A binder for this site on the OB-fold nucleic acid binding domain-containing protein from Paracoccaceae must cope with mixed chemistry. Aspartates and glutamates crowd the strands and loops, with aromatic and aliphatic side chains among them. Carboxylates attract basic partners but are costly to strip of water, while their nonpolar neighbours offer surfaces for packing.

Target sequence: MKKAILTSLSLAFPGMAFANLTIADLQPETQVTISGIVDRITDEDTFVLRDDSGEVEIYLGPNLVPVAVGSAVTVSGIVDDGLKLEIYAQSLETSEGETFTFQHDYN

The starting binder is a 121-residue nanobody (VHH): QVQLVESGGGLVQAGGSLRLSCTASGYSIRYFRMAWYRQAPGKERELVAAISRLGDTKYADSVKGRFTISRDNTKNTVSLQMDSLKPEDTAVYYCNARIYDVENFTPLDFWGQGTQVTVSS

Structure prediction before any mutation:
């Protein structure tokens, strides 16, 4: 009669498992997917992504920034090991559904 | 491939200074996080100083205030200025270049062959 209550306890955490990662949550040398607004372009291959928690540099390797300041984007990549973190982007998706992928081949 | 060659090592008295230089060829270092590591006999290789693509630096506690890492992307060099040297700084010093393989989500490291620094007491 009371055993069904144990099943509802496992459901109490679904929101935590599905919470979006914020820039403040970034950890060095982790694979991440993060969303925000392009705040500024700092170099031909680098821009700053901002969310409500902070900002982070997005490095595209030897590839041009394909989006404009003000664009809403989702970036997937790996966080570096610096004091001021930077994301090495593998891909970027715009709010319109356009997807860009980036090669970081330095051979 | 990027190739790294260190120079500037040698024998120096305690309290003295040395400047290590690392020259890269094959690629511009602008793409890499650069670092100096050291290894003393019987010890593990340890990070001494690192400098990011964007110029942010970090240092081992044992060298803070005495060592300064810098990079010159136009000369394709990274340097380590070592002041107030102590006998415990005696080690082989290695230049390191690191990038991230975004497809496999792993770091890729490139190493020089090392340069000996010996600090006499």
């Amino acid at each position: 009669m009371k055993k069904a209550i144990l099943t509802s306890l496992s459901l109490a955490f679904p929101g935590m498992a599905f919470a979006n990662l914020t820039i403040a949550d970034l950890q060095p040398e982790t694979q991440v997917t993060i969303s925000g607004i392009v705040d500024r372009i700092t170099d031909e291959d680098t821009f700053v992504l901002r969310d409500d928690s902070g900002e982070v540099e997005i490095y595209l390797g030897p590839n041009l920034v394909p989006v404009a300041v003000g664009s809403a984007v989702t970036v997937s990549g790996i966080v570096d090991d610096g004091l001021k973190l930077e994301i090495y982007a593998q891909s970027l998706e715009t709010s319109e559904g356009e997807t860009f992928t980036f090669q970081h081949d330095y051979n | 491939q990027v190739q790294l060659v260190e120079s500037g090592g040698g024998l120096v008295q305690a309290g003295g200074s040395l400047r290590l230089s690392c020259t890269a060829s094959g690629y511009s270092i602008r793409y890499f996080r650069m670092a100096w590591y050291r290894q003393a006999p019987g010890k593990e290789r340890e990070l001494v100083a690192a400098i990011s693509r964007l110029g942010d630096t970090k240092y081992a506690d044992s060298v803070k205030g005495r060592f300064t890492i810098s990079r010159d992307n136009t000369k394709n060099t990274v340097s380590l200025q070592m002041d107030s040297l102590k006998p415990e700084d005696t080690a082989v010093y290695y230049c390191n270049a690191r990038i991230y393989d975004v497809e496999n989500f792993t770091p890729l490291d490139f190493w020089g062959q090392g340069t000996q620094v010996t600090v006499s007491s």

All structures and binding effects described here come from computation, not experiment. Residues are numbered sequentially along each chain, not by an antibody scheme. Each mutant is made from and compared with the reference, the best design so far, which is initially the starting nanobody.

The predicted result for R98V+Y100S is that binding deteriorates sharply. In the reference, CDR3 residue R98 forms salt bridges with target E29 and D81. Binder Y100 hydrogen-bonds to the same two residues and packs against target E29, I78, D80 and Y88. The mutant cannot be placed reliably on the target. Losing both a charge and a ring probably removes much of the loop's grip, but the two effects cannot be separated.

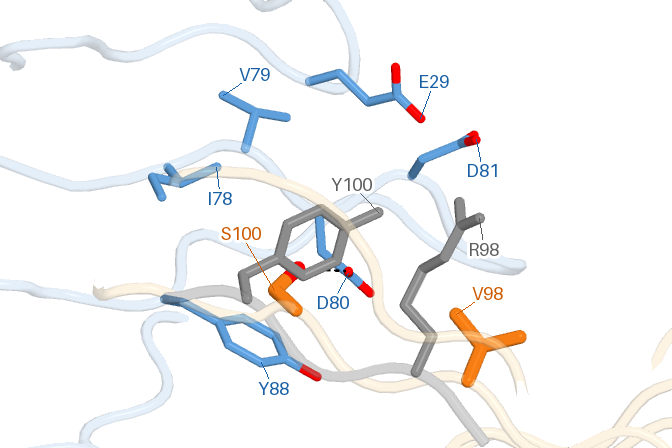
R98V+Y100S near target E29, I78, D80, D81 and Y88, with old side chains in gray, new ones in orange and target residues in blue. Throughout, dashed lines are the polar contacts of just the one model drawn; the description keeps to bonds found in a majority of the models.

For L54K, the computed binding is about level with the reference. In CDR2, the leucine packs against target E57 and E86, whereas the lysine keeps only E57 and forms a salt bridge with it. Elsewhere, binder R30 loses its salt bridges to target D43 and D45. Gains and losses may cancel, and the mutation is not kept.

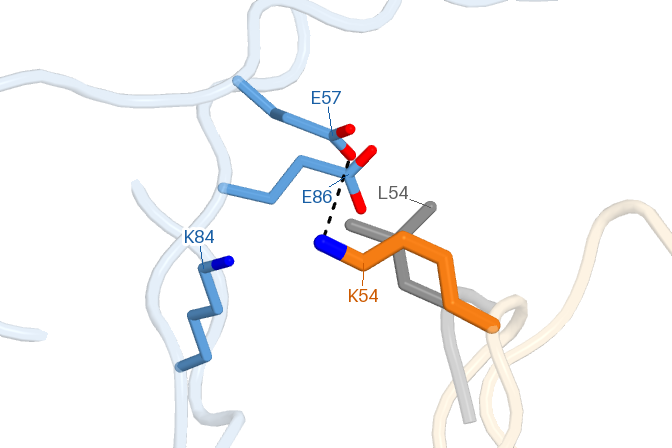
L54K near target E57, K84 and E86.

R33A, compared with the reference, is predicted to reduce affinity greatly. This CDR1 arginine forms a salt bridge with target D81, and with alanine in its place no dependable complex emerges. A methyl group is probably too short to reach the target, although the mutant does not distinguish lost charge from lost bulk.

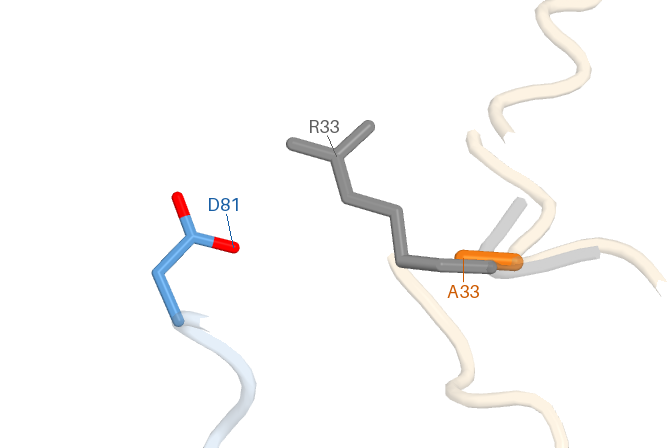
R33A near target D81.

R30T+R53K renders the binder far less potent in the prediction. Binder R30, in CDR1, pairs with target D43 and D45, while binder R53, in CDR2, lies against target Y59 and pairs with E86. Threonine removes one charge, and lysine keeps the other but lacks the flat guanidinium group suited to lying on a ring. The binding mode becomes uncertain, and either mutation could be responsible.

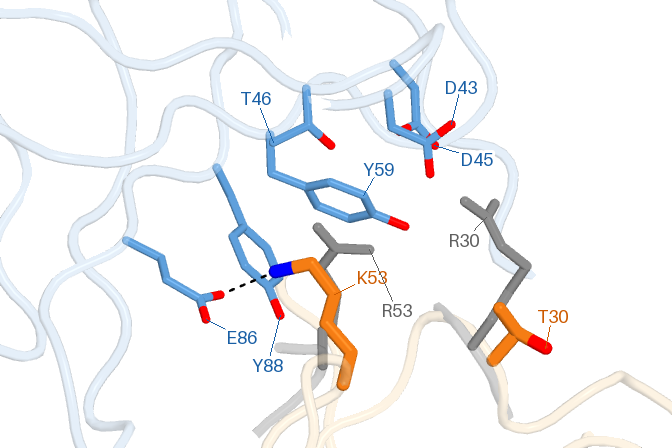
R30T+R53K near target D43, D45, Y59 and E86.

The Y27V+Y100N mutant is expected to bind much less tightly than the reference. In CDR1, Y27 packs against target Y106 and hydrogen-bonds to its backbone, which a valine side chain cannot fully reproduce. Asparagine at binder position 100 can form hydrogen bonds but offers little surface to target I78 and Y88. With two rings removed at once, the model finds no convincing arrangement.

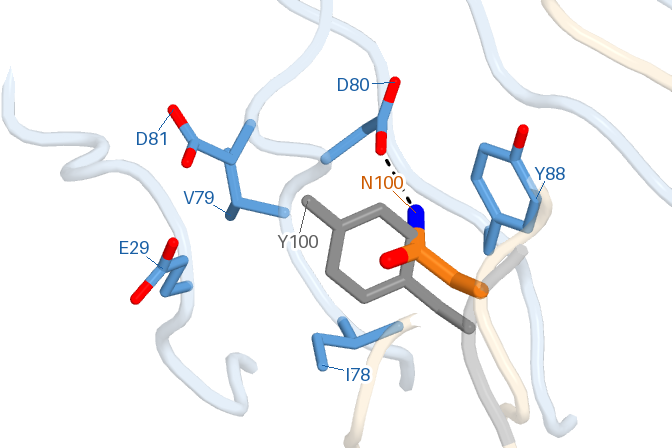
Y100N, one of the two mutations, near target E29, I78, D80, D81 and Y88.

Owing to Y100H, the modelled complex weakens greatly. Histidine retains an aromatic ring and hydrogen-bonding groups, yet the mutant has no well-defined position on the target. This single mutation isolates binder position 100 and suggests that a smaller, more polar ring cannot replace tyrosine against target I78 and Y88.

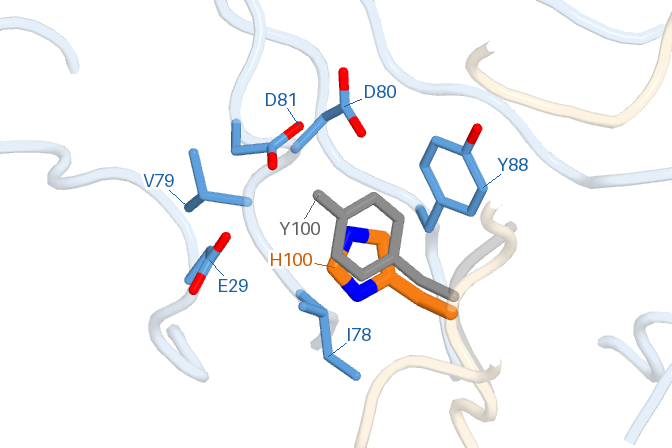
Y100H near target E29, I78, D80, D81 and Y88.

The prediction for T106G is that binding deteriorates severely. Binder T106, in CDR3, only grazes target I78, so its contacts do not explain why the mutant lacks a reliable pose. Glycine may make the loop too flexible to present its other side chains.

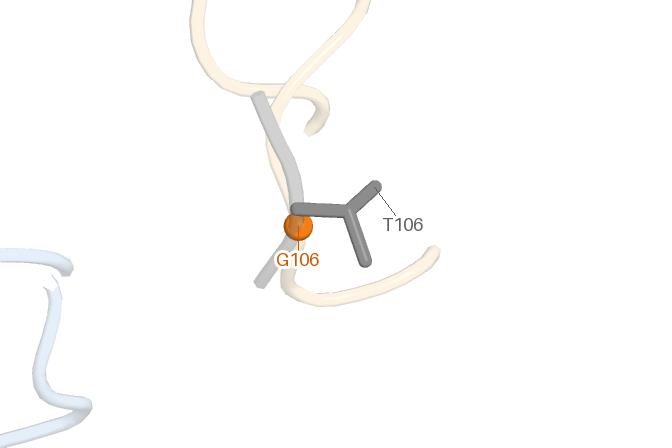
T106G, with no target residue close enough to be drawn.

For D56E+F105T, the computed binding is far weaker than that of the reference. Binder D56, in CDR2, rests against target K84, and binder F105, in CDR3, covers target Q31, G77 and I78. The mutant's placement is unresolved. Losing the phenyl ring is the larger chemical change, but the longer acid may also contribute.

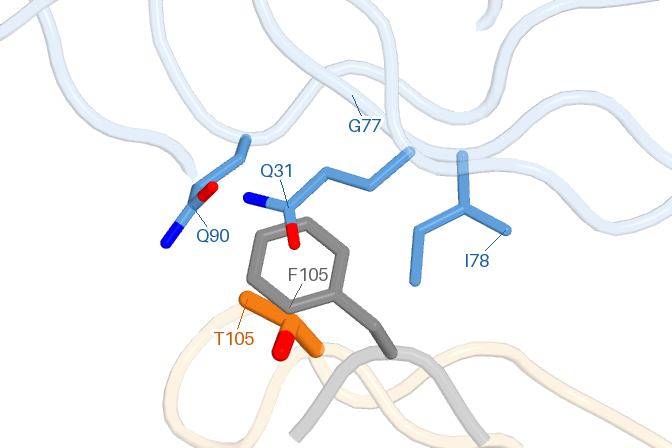
F105T, one of the two mutations, near target Q31, G77, I78 and Q90.

Y100F, compared with the reference, is predicted to enhance affinity greatly. The hydrogen bonds to target E29 and D81 disappear and the binder shifts. The phenylalanine still packs against target I78, D80 and Y88, and its backbone now hydrogen-bonds to Y88. Binder R30 gains a salt bridge to target E44, binder R33 leaves D81 for target G82 and L83, and binder L54 leaves target E57 and E86. Removing the hydroxyl may free the ring to settle into a better overall fit. This mutant becomes the reference.

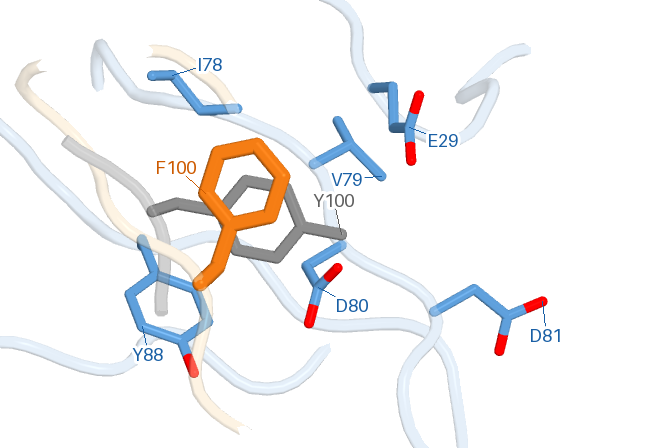
Y100F near target E29, I78, D80, D81 and Y88.

Y27T+R33I renders the binder more potent in the prediction. Binder Y27 packs against target Y106 and N107 and hydrogen-bonds to the latter, whereas threonine makes only marginal contact with Y106. At binder position 33, isoleucine gives up a hydrogen bond to the backbone of target G82 and packs against G82 and L83. With the arginine's salt bridge already gone, an aliphatic side chain plausibly suits this nonpolar spot, though neither mutation is tested alone. Both are carried forward.

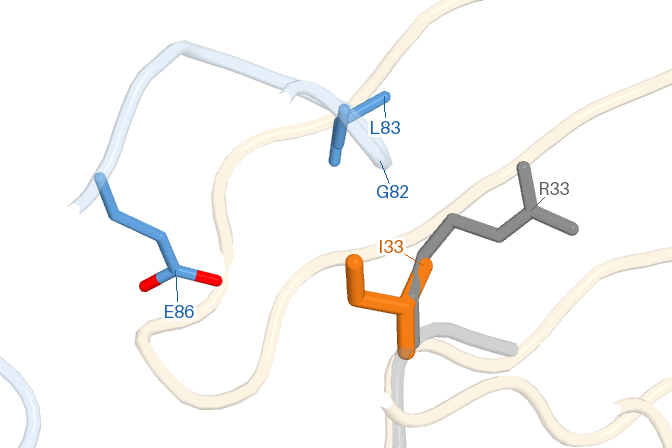
R33I, one of the two mutations, near target G82, L83 and E86.

The Y31H+I99M mutant is expected to bind more tightly than the reference. In CDR1, histidine preserves the tyrosine's packing against target P62 and Y106 and adds a hydrogen bond to target Y59. In CDR3, methionine keeps the isoleucine's contact with target Y106 but not Y88, and neighbouring F100 gains contact with target E29. The added hydrogen bond and the more flexible side chain could each help. Both mutations enter the reference.

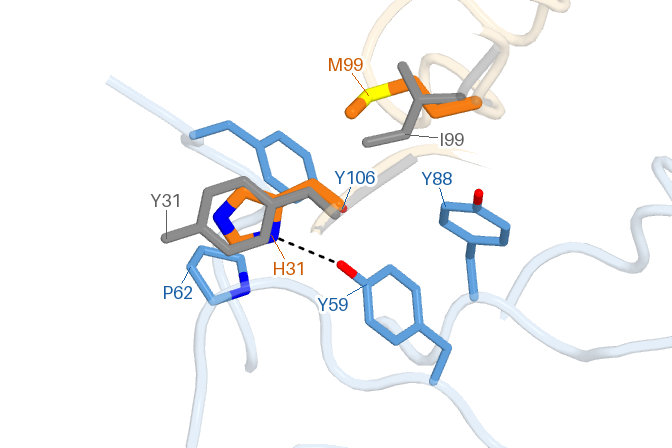
Y31H+I99M near target Y59, P62, Y88 and Y106.

Owing to R98N+V102I, the modelled complex weakens greatly. In the reference, binder R98 now pairs with target D80 and packs against G82, while asparagine makes no lasting contact. Isoleucine at binder position 102 touches the same target residues as valine: I78, Y88, Q90 and H104. Binder F100 and F105 both lose target E29. The missing salt bridge is the likelier cause, although crowding by isoleucine is not excluded.

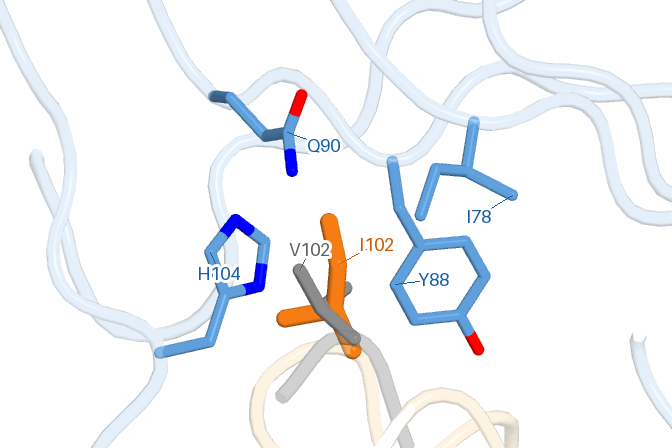
V102I, one of the two mutations, near target I78, Y88, Q90 and H104.

The predicted result for G26V+L54Y is that binding deteriorates. Neither glycine nor valine at CDR1 position 26 has a persistent contact with the target. At binder position 54, tyrosine packs against target T46 instead of the leucine's current partner, D43, and binder F100 loses target E29. The contacts give no clear cause; a bulky ring or a more constrained CDR1 backbone could disturb the fit.

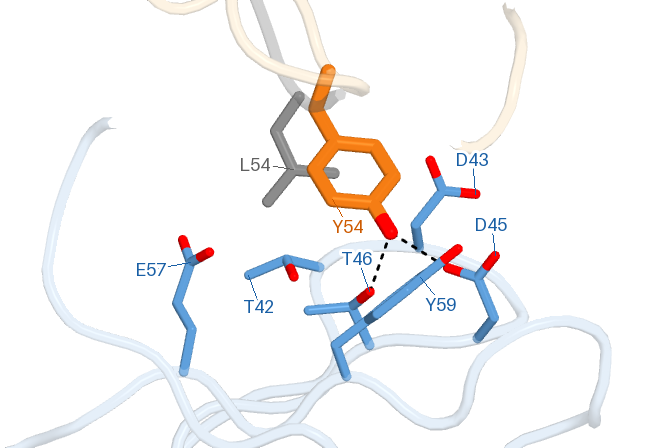
L54Y, one of the two mutations, near target D43, D45, T46 and E57.

For R98L+F105R, the computed binding falls far below that of the reference. Leucine at binder position 98 cannot pair with target D80 and only brushes G82. Binder F105 covers target E29, T30 and I78, whereas arginine retains only I78 and forms no salt bridge. Every mutant lacking R98 fares poorly, which suggests that this ion pair matters, though each also carries a second mutation.

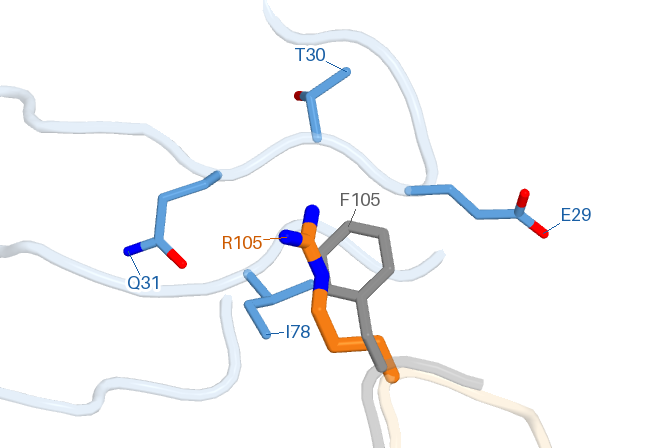
F105R, one of the two mutations, near target E29, T30, Q31 and I78.

M99T+F100Y, compared with the reference, is predicted to reduce affinity greatly. Threonine keeps the methionine's contact with target Y106 and adds a hydrogen bond to it. The tyrosine still packs against target I78, D80 and Y88, but loses contact with E29 and the backbone hydrogen bond to Y88. Binder H31 also loses its hydrogen bond to target Y59. New polar contacts apparently do not compensate for a less well seated CDR3.

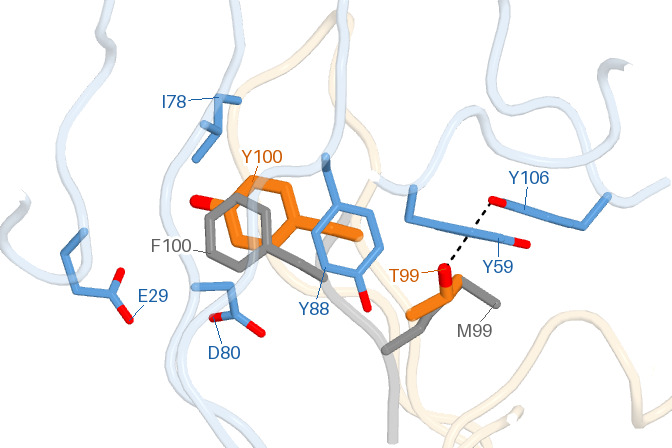
M99T+F100Y near target E29, Y59, I78, D80, Y88 and Y106.

F100R renders the binder far less potent in the prediction. The arginine forms salt bridges with target E29 and D80 and still packs against I78, D80 and Y88. However, the backbone hydrogen bond to Y88 disappears, and binder V102 loses its packing against target I78 and Q90. Despite the surrounding acids, this position seems to need the shape of a ring more than a complementary charge.

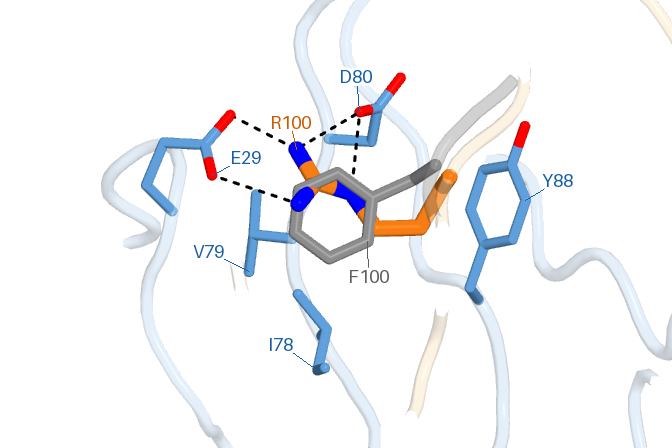
F100R near target E29, I78, D80 and Y88.

The H31Y+F100Y mutant may well bind as tightly as the reference, according to the model. Binder Y31 keeps target Y106 but loses P62 and the hydrogen bond to Y59. Binder Y100 loses target E29, yet retains the other packing contacts and the backbone hydrogen bond to Y88. Tyrosine is therefore tolerated here, so the advantage of phenylalanine appears to depend on context. The result also points to M99T as a liability in M99T+F100Y, although the two mutants differ at binder position 31 as well. The reference is unchanged.

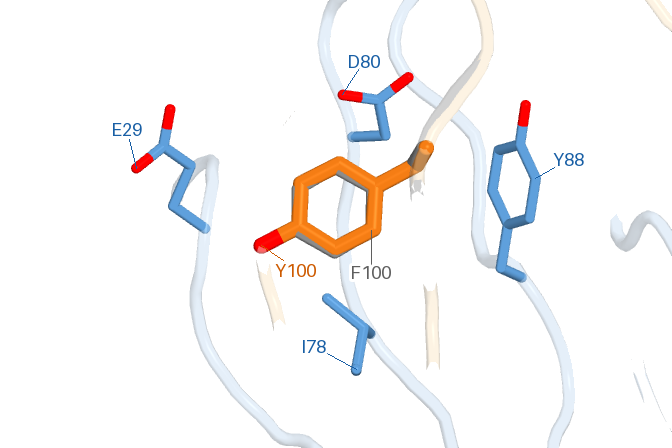
F100Y, one of the two mutations, near target E29, I78, D80 and Y88.

Owing to F100V, the modelled complex weakens greatly. Valine still touches target I78, D80 and Y88, but loses E29 and the backbone hydrogen bond to Y88, while binder R98 loses contact with target G82. Nonpolar character alone seems insufficient, probably because a short, branched side chain cannot fill the ring's space.

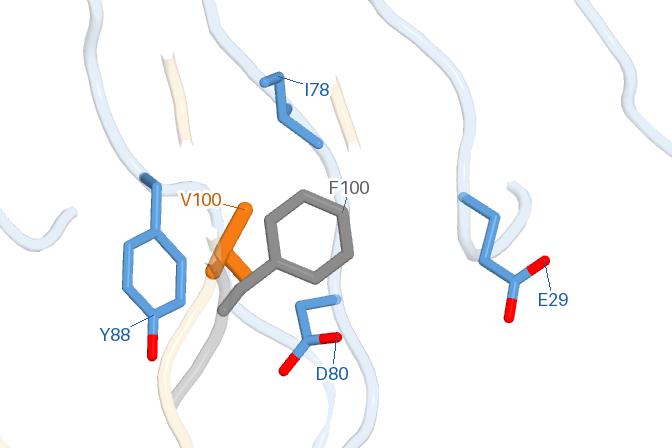
F100V near target E29, I78, D80 and Y88.

The best design overall carries Y27T+Y31H+R33I+I99M+Y100F. It is predicted to bind far better than the starting nanobody, and its interface is modelled with confidence.

Final sequence: QVQLVESGGGLVQAGGSLRLSCTASGTSIRHFIMAWYRQAPGKERELVAAISRLGDTKYADSVKGRFTISRDNTKNTVSLQMDSLKPEDTAVYYCNARMFDVENFTPLDFWGQGTQVTVSS

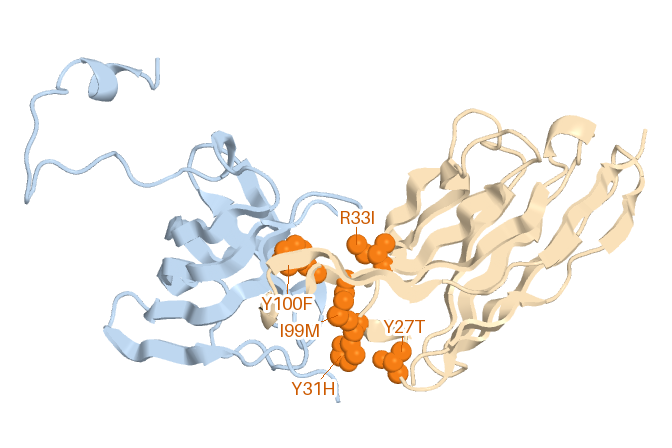
The whole final complex, with the target in pale blue, the binder in pale orange and the side chains that differ from the start as orange spheres.

For this target, the predictions favor a nonpolar CDR3 core flanked by arginines. Binder position 100 is the best tested and calls for a six-membered aromatic ring against target I78, D80 and Y88: phenylalanine, or tyrosine in some backgrounds. Binder V102 and F105 extend this packing around target I78. Mainly on the evidence of paired mutations, the predictions also favor keeping binder R98 against target D80, R30 against E44 and D45, and R53 against Y59 and E86. In the shifted pose, they support an aliphatic side chain at binder position 33 against target G82 and L83, with binder H31 and M99 around target Y106.

The predictions disfavor small or charged residues and histidine at binder position 100, alanine at 33 and glycine at 106. Although the site is acidic, neither mutation that adds a salt bridge through a new basic side chain, L54K or F100R, improves computed binding, so charge is best added only where it leaves the packing intact.